Client: What surface does the binder cover on the antitoxin SocA-like Panacea domain-containing protein from a Candidatus Verstraetearchaeota archaeon?

The target sequence is: MGCLPFYEKLELSRKARSLASVLKAVGIRLSVESFEDRLRAQKVVYMLQLHKEFRRYLDFDFSMFLYGPYSPELAHVYYHMLKEVRELAEVSFSTSALAYARDVDAMSTEKLEVLATLAEAMKVNRGACEEEIVKVVHELKPRYSLEKLHRYLLSLKSLAKKYDLAL

The starting 82-residue minibinder is: MKKKKVLLEEIKRKIKILSLLLGIDTSPFIKFMNSMDDDEVVMILKEDVFYQLKNDEIINNASDSAKKIIKEIKELIKEVKK

Structure prediction before any mutation:
């Protein structure tokens, strides 16, 4: 068949190199062998993109899906491209950004999923109060009480204050 | 070939319906389906999206309409050939 959208493949190659470079610089290893691993990879990258220094290099397009924010661009990158990256860019991060990446990597997949879902809910529902954000996420994650989701939201806000995250 | 493209268009349409029922924005995923080779889309559907649709938490608490659409999407993903 003729050309696939060639520009889109070049752009995905750029995103793959950026991701590989960032992951090396912060010392995060992502497995993609299982669905759970891929789910985690999605949430780690989403959370990193909340930080200004990481957004300088990472620009995957996320939207809310069944397990929280999801990027099919990222899925394509980790399926086809990440292991094929040969040349890494030199990237640098402040001590604060490195600490943030370490905190993200230390979180359970469950916590990452909830925090990422809350963050995305806040992004798409600008102006909504905390109670409404919690209700929106509760509809997607009904196993968590409204009270527990509110405690997670407070944790997210504390993290955002500590690291100056874009919420 | 033609059956694959027909199935992918139906999956895309049903994902849009699901997004309305769940109040989520699937625009980046639709953009991906429109911009990438059909074989790449099929792989992502089978390896990631299908397993997301098995999310018991959402299924157990979804409206009857959302449950029906989720079931239909899963069957279409099974039917589409690699």
């Amino acid at each position: 068949m003729g050309c696939l959208p060639f520009y889109e493949k070049l752009e995905l190659s750029r995103k793959a190199r950026s991701l590989a470079s960032v992951l090396k610089a912060v010392g995060i290893r992502l497995s993609v062998e299982s669905f759970e691993d891929r789910l985690r990879a999605q949430k780690v990258v989403y959370m990193l993109q909340l930080h200004k220094e990481f957004r300088r290099y990472l620009d995957f397009d996320f939207s809310m899906f069944l397990y929280g924010p999801y990027s099919p661009e990222l899925a394509h990158v980790y399926y086809h491209m990440l292991k094929e990256v040969r040349e890494l860019a030199e990237v640098s991060f402040s001590t604060s950004a490195l600490a943030y990446a370490r905190d993200v990597d230390a979180m359970s997949t469950e916590k990452l999923e909830v925090l990422a879902t809350l963050a995305e809910a806040m992004k798409v529902n600008r102006g909504a109060c905390e109670e409404e954000i919690v209700k929106v996420v509760h509809e997607l994650k009904p196993r968590y009480s409204l009270e527990k989701l509110h405690r997670y939201l407070l944790s997210l806000k504390s993290l955002a204050k500590k690291y100056d995250l874009a919420l | 070939m033609k059956k694959k493209k027909v199935l992918l268009e139906e999956i895309k349409r049903k994902i849009k319906i699901l997004s309305l029922l769940l109040g989520i924005d699937t625009s980046p995923f639709i953009k991906f389906m429109n911009s990438m080779d059909d074989d790449e889309v099929v792989m992502i559907l089978k390896e990631d999206v299908f397993y997301q649709l098995k999310n018991d938490e959402i299924i157990n608490n979804a409206s009857d309409s959302a449950k029906k659409i989720i079931k239909e999407i899963k069957e279409l993903i099974k039917e589409v050939k690699k």

Consultant: It covers a loop rich in aromatic and aliphatic side chains, the neighboring helices, and a second loop carrying positive charges. All structures and binding effects here are computed, with none measured. Each trial is compared with the parent sequence, meaning the best design so far.

Client: What happens with I24L and S35K?

Consultant: Predicted affinity is higher, so both swaps enter the parent sequence. In a binder loop, Leu24 keeps isoleucine's contacts with target Met64 and Phe65 but loses Leu140. In the binder's second helix, Ser35 only rested against target Glu8, whereas Lys35 forms a salt bridge with it. That charge pairing may explain the gain, though neither swap is tested alone.

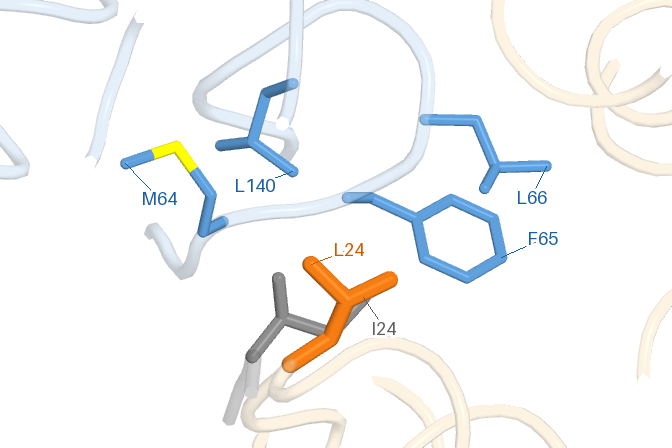
I24L beside target Met64, Phe65, Leu66 and Leu140, with the old side chain gray, the new one orange and target residues blue. Each close-up shows one of several predicted models, with close polar atoms joined by dashes; the text counts only contacts that most of the models share.

Client: How about D48Y with I58M?

Consultant: The predicted effect is strongly negative. Asp48, in the binder's third helix, had a salt bridge to target Arg38 and a hydrogen bond to Tyr70; Ile58, in the fourth, lay against target Leu66 and Leu140. The variant cannot be placed reliably, so its contacts are unknown. Exchanging a small, charge-paired acid for a bulky ring is a plausible cause.

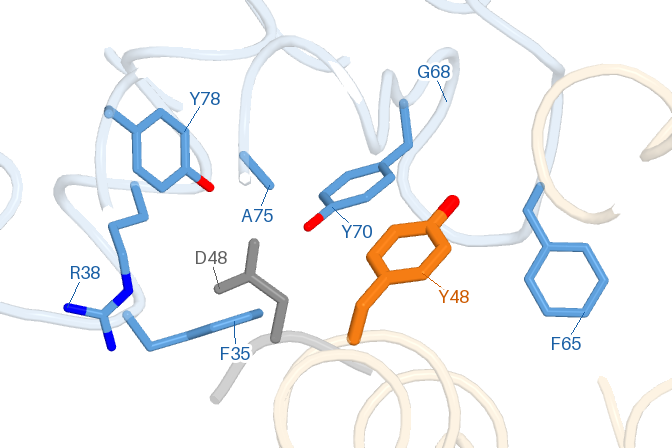
D48Y with target Arg38, Tyr70 and Tyr78.

Client: What do M36E and E40R do?

Consultant: They lower predicted affinity. The binder's loop residue Met36 touched target Leu12, while Glu36 only grazes Leu12 and His76. Binder Arg40 still meets target His76 but cannot keep Glu40's salt bridge to target Lys9. Losing either the hydrophobic contact or the charge pair could be responsible.

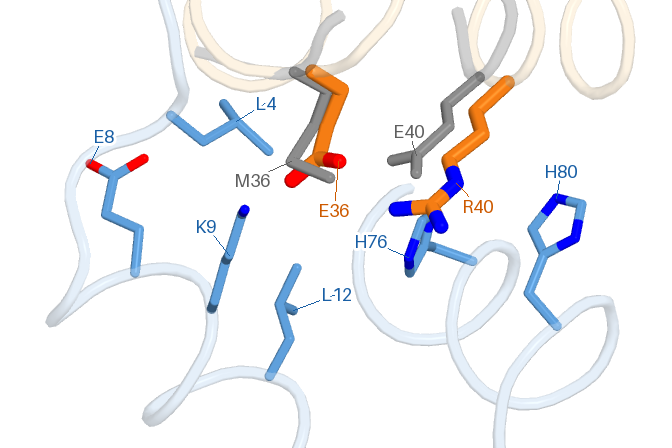
M36E and E40R near target Lys9, Leu12 and His76.

Client: And L24F together with I58D?

Consultant: The predicted effect is negative. Binder Phe24 extends leucine's contacts to target Leu66 and Leu140. Binder Asp58 leaves those two leucines for a salt bridge with target Arg143, while neighboring binder Glu57 loses target Lys141 and Pro142. The new charge pair may not repay the packing it displaces.

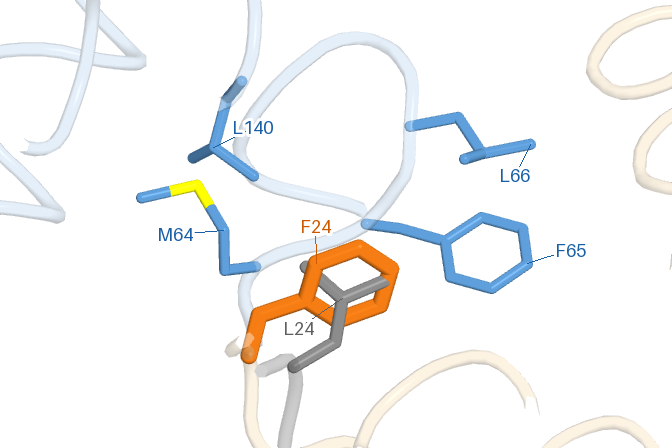
L24F with target Met64, Phe65, Leu66 and Leu140.

Client: What about P28K and V49I?

Consultant: Predicted affinity comes out higher, and both are carried forward. Pro28, in the binder's second helix, touched target Asp61 and Ser63; Lys28 finds no lasting partner. Binder Ile49 retains valine's contact with target Phe65 and also reaches Tyr70. The extra carbon may fill space between those rings, or removing proline may ease the helix.

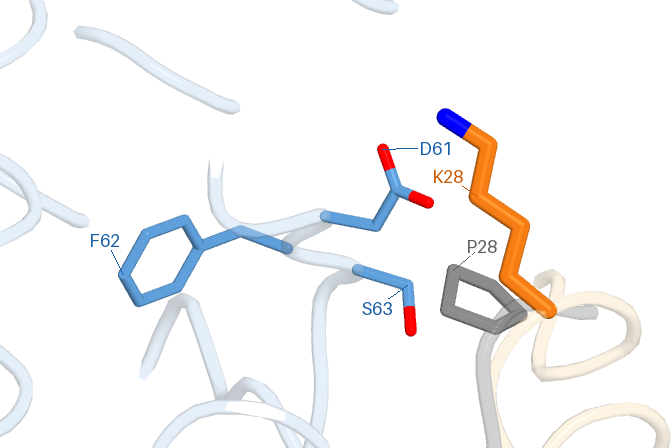
P28K near target Asp61, Phe62 and Ser63.

Client: How does M36L with D37N fare?

Consultant: The predicted effect is positive, and the pair joins the parent sequence. Binder Met36 by now only brushes target Leu4 and His76, whereas Leu36 settles against both. Binder Asn37 keeps aspartate's contact with target Gly2 but drops Cys3. Elsewhere, binder Ile15 reaches target Phe65, and binder Leu24 gains target Leu140. Snugger hydrophobic packing is a reasonable explanation.

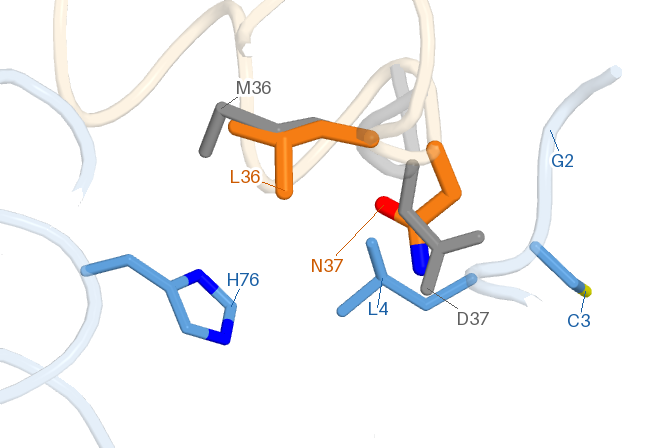
M36L and D37N with target Gly2, Cys3, Leu4 and His76.

Client: What comes of F32G and Q52N?

Consultant: Predicted affinity is much lower. Phe32, in the binder's second helix, spanned target Leu12, Pro72, Glu73 and His76; glycine scarcely reaches Pro72. Gln52, in the third helix, lay against target Phe35, Phe65 and Tyr67 and hydrogen-bonded to Leu66's backbone. The shorter Asn52 has only a backbone hydrogen bond with Tyr67. Both swaps remove packing, so either could be costly.

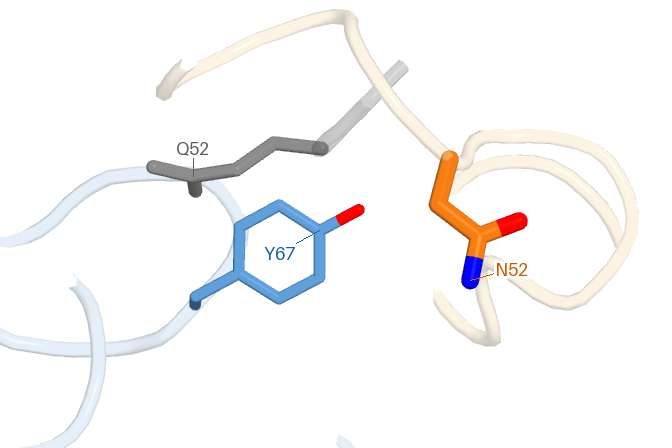
Q52N beside target Tyr67, with the old binder laid onto the new pose.

Client: And M43T with N55S?

Consultant: Predicted affinity is essentially unchanged, and the parent sequence stays. Binder Thr43 touches target Tyr79 as methionine did. In a binder loop, Ser55 remains against target Tyr67 but loses asparagine's hydrogen bond to Leu66's backbone. Binder Gln52 loses its bond to that backbone too, suggesting these bonds are not essential in themselves.

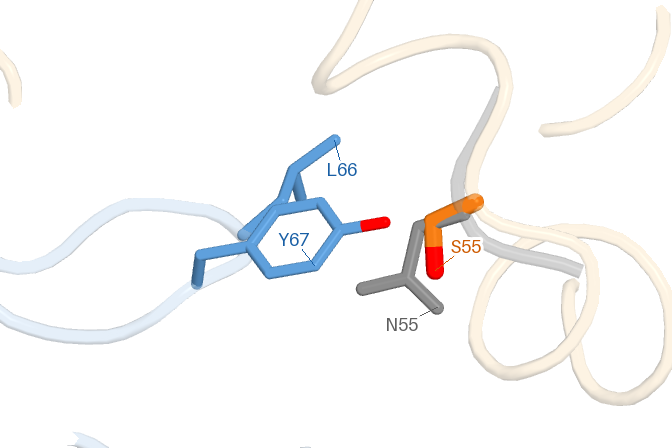
N55S with target Leu66 and Tyr67.

Client: What is the result of F32E and Q52R?

Consultant: A large negative effect is predicted. Binder Glu32 gives up the ring's contacts with target Leu12 and His76 and sits near the acidic target residues Asp61 and Glu73. Binder Arg52 preserves glutamine's contacts and adds target Tyr70, but approaches target Lys43. Like charges meet at both positions, so repulsion probably compounds the lost packing.

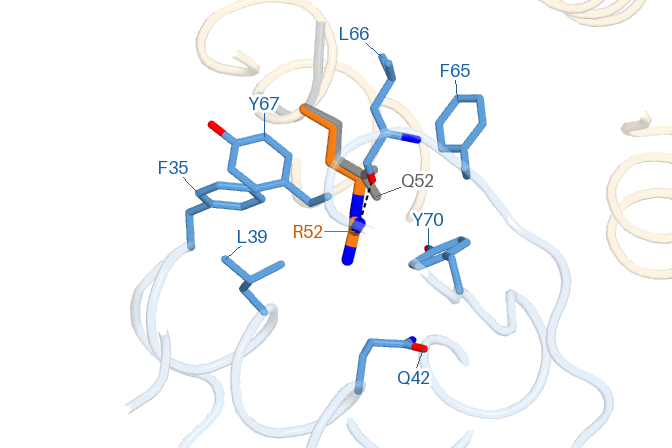
Q52R among target Phe35, Phe65, Leu66, Tyr67 and Tyr70.

Client: What about L24K and D48G?

Consultant: Predicted affinity is far lower. No dependable binding arrangement emerges, so only the old contacts can guide us. Binder Leu24 sat among the hydrophobic target residues Met64, Phe65 and Leu140, an awkward setting for lysine's charge. Binder Asp48 paired with target Arg38 and hydrogen-bonded to Tyr70, Tyr78 and Tyr79, a network glycine has no side chain to maintain.

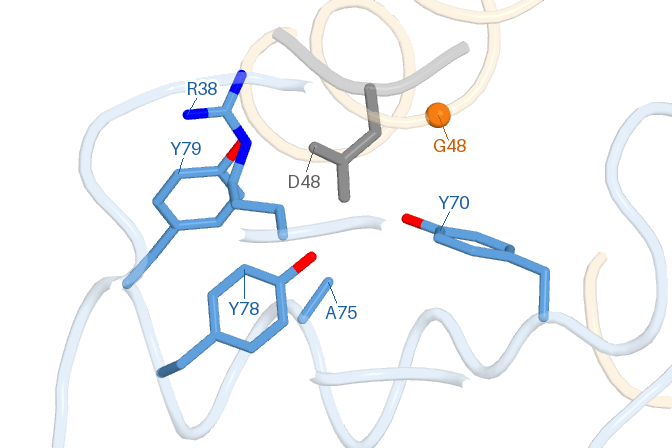
D48G with target Arg38, Tyr70, Tyr78 and Tyr79, the variant laid onto the earlier design's pose.

Client: How do T26N and Q52I turn out?

Consultant: Their predicted effect is negative. The binder's loop residue Thr26 touched target Phe65, but Asn26 merely skims Ser63. Binder Ile52 keeps glutamine's aromatic neighbors and adds packing on target Leu66 and Tyr70, without the hydrogen bond to Leu66's backbone. Position 52 may suit an amide better, or the loss may come from position 26.

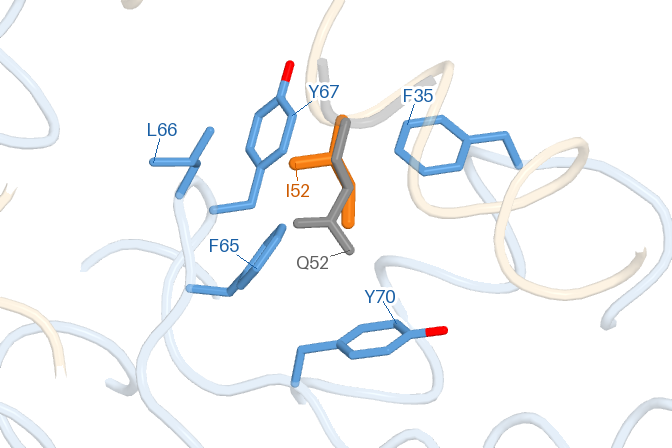
Q52I with target Phe35, Phe65, Leu66, Tyr67 and Tyr70.

Client: And F32I plus L53I?

Consultant: The predicted effect is sharply negative. Binder Ile32 keeps target Pro72 and Glu73 and picks up Asp61, but loses Leu12 and His76. Binder Ile53 touches target Leu66 as leucine did, while binder Lys35 loses its salt bridge to target Glu8. As with glycine and glutamate at position 32, the missing piece may be the ring's reach.

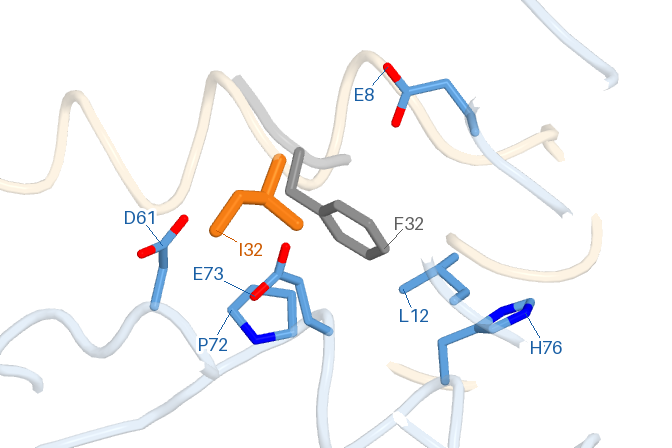
F32I with target Leu12, Asp61, Pro72, Glu73 and His76.

Client: What happens with K28H and E57V?

Consultant: Predicted affinity ends up much lower. Binder Lys28 sat near the like-charged target Lys123, while His28 hydrogen-bonds to target Asp61, which looks favorable. However, Glu57, in the binder's fourth helix, lay along target Lys141, Pro142 and Arg143, holding that arginine by its charge and its backbone. Val57 retains only Pro142, making it the likelier cause.

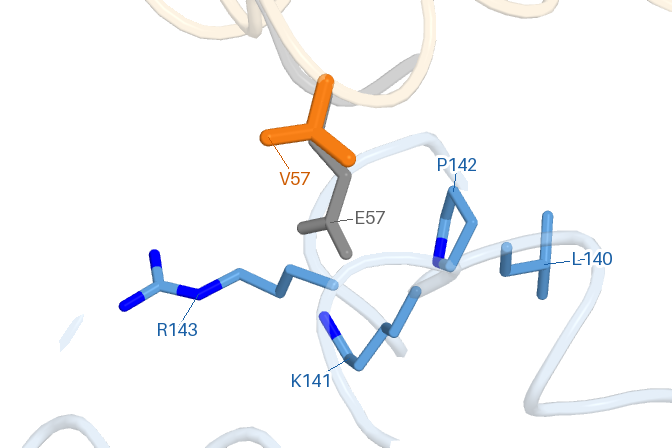
E57V beside target Lys141, Pro142 and Arg143.

Client: What do L24V and E40Q do?

Consultant: They have a strongly negative predicted effect. Binder Val24 keeps target Met64 but loses Phe65 and Leu140, presumably because it is shorter than leucine. Binder Gln40 touches target His76 just as glutamate did, although removing its charge could also matter.

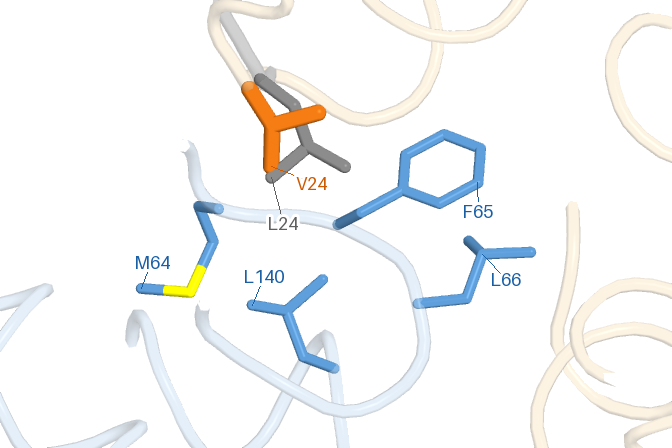
L24V with target Met64, Phe65, Leu66 and Leu140.

Client: And E40Q with I58H?

Consultant: Predicted affinity is far lower. Binder Gln40 again keeps target His76. Binder His58 trades isoleucine's packing on target Leu140 for contact with Tyr67 and hydrogen bonds to the backbones of Leu66 and Leu140. Those bonds may be poor substitutes for an aliphatic fit. E40Q also appears in the previous trial and may contribute to both losses, though its contacts do not explain them.

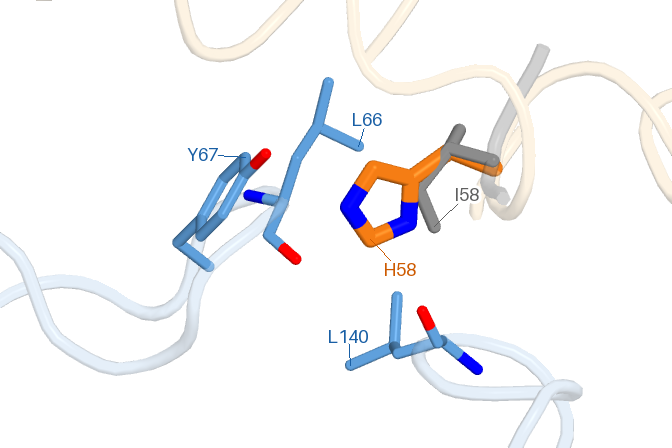
I58H with target Leu66, Tyr67 and Leu140.

Client: Which design is best overall?

Consultant: The one carrying I24L, P28K, S35K, M36L, D37N and V49I. Its predicted affinity is much higher than the starting design's, and its interface is modelled with confidence.

Its sequence is: MKKKKVLLEEIKRKIKILSLLLGLDTSKFIKFMNKLNDDEVVMILKEDIFYQLKNDEIINNASDSAKKIIKEIKELIKEVKK

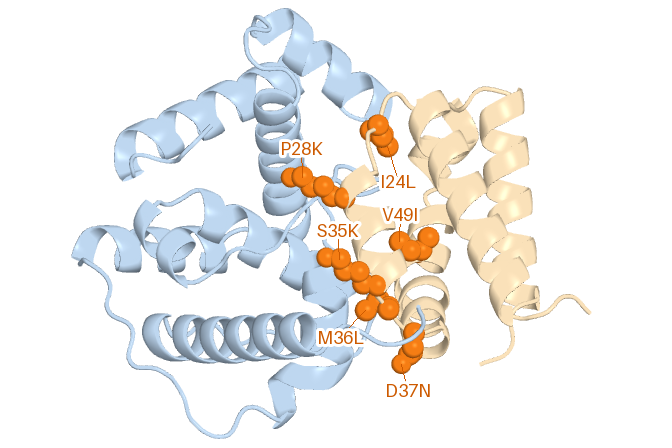
The whole final complex, with the target pale blue, the binder pale orange and side chains that differ from the start as orange spheres.

Client: So what does this target want from a binder?

Consultant: Every swap comes paired, so individual preferences are inferences. The predictions favor aliphatic side chains around the target's Met64, Phe65, Leu66 and Leu140: leucine at binder position 24 and isoleucine at 49 and 58. They favor binder Phe32 spanning target Leu12, Pro72 and His76, with binder Leu36 against target Leu4, and an uncharged glutamine at binder position 52 among target Phe35, Phe65 and Tyr67.

They also favor complementary charges: binder Asp48 with target Arg38 and its surrounding tyrosines, binder Glu57 with target Arg143, and binder Lys35 with target Glu8. Binder positions 43 and 55 appear tolerant, while Glu40 is safest retained.

The predictions argue against shrinking the side chains at binder positions 24, 32 and 52, removing the acids at 48 and 57, placing polar groups at 24 or 58, and bringing like charges together at 32 or 52.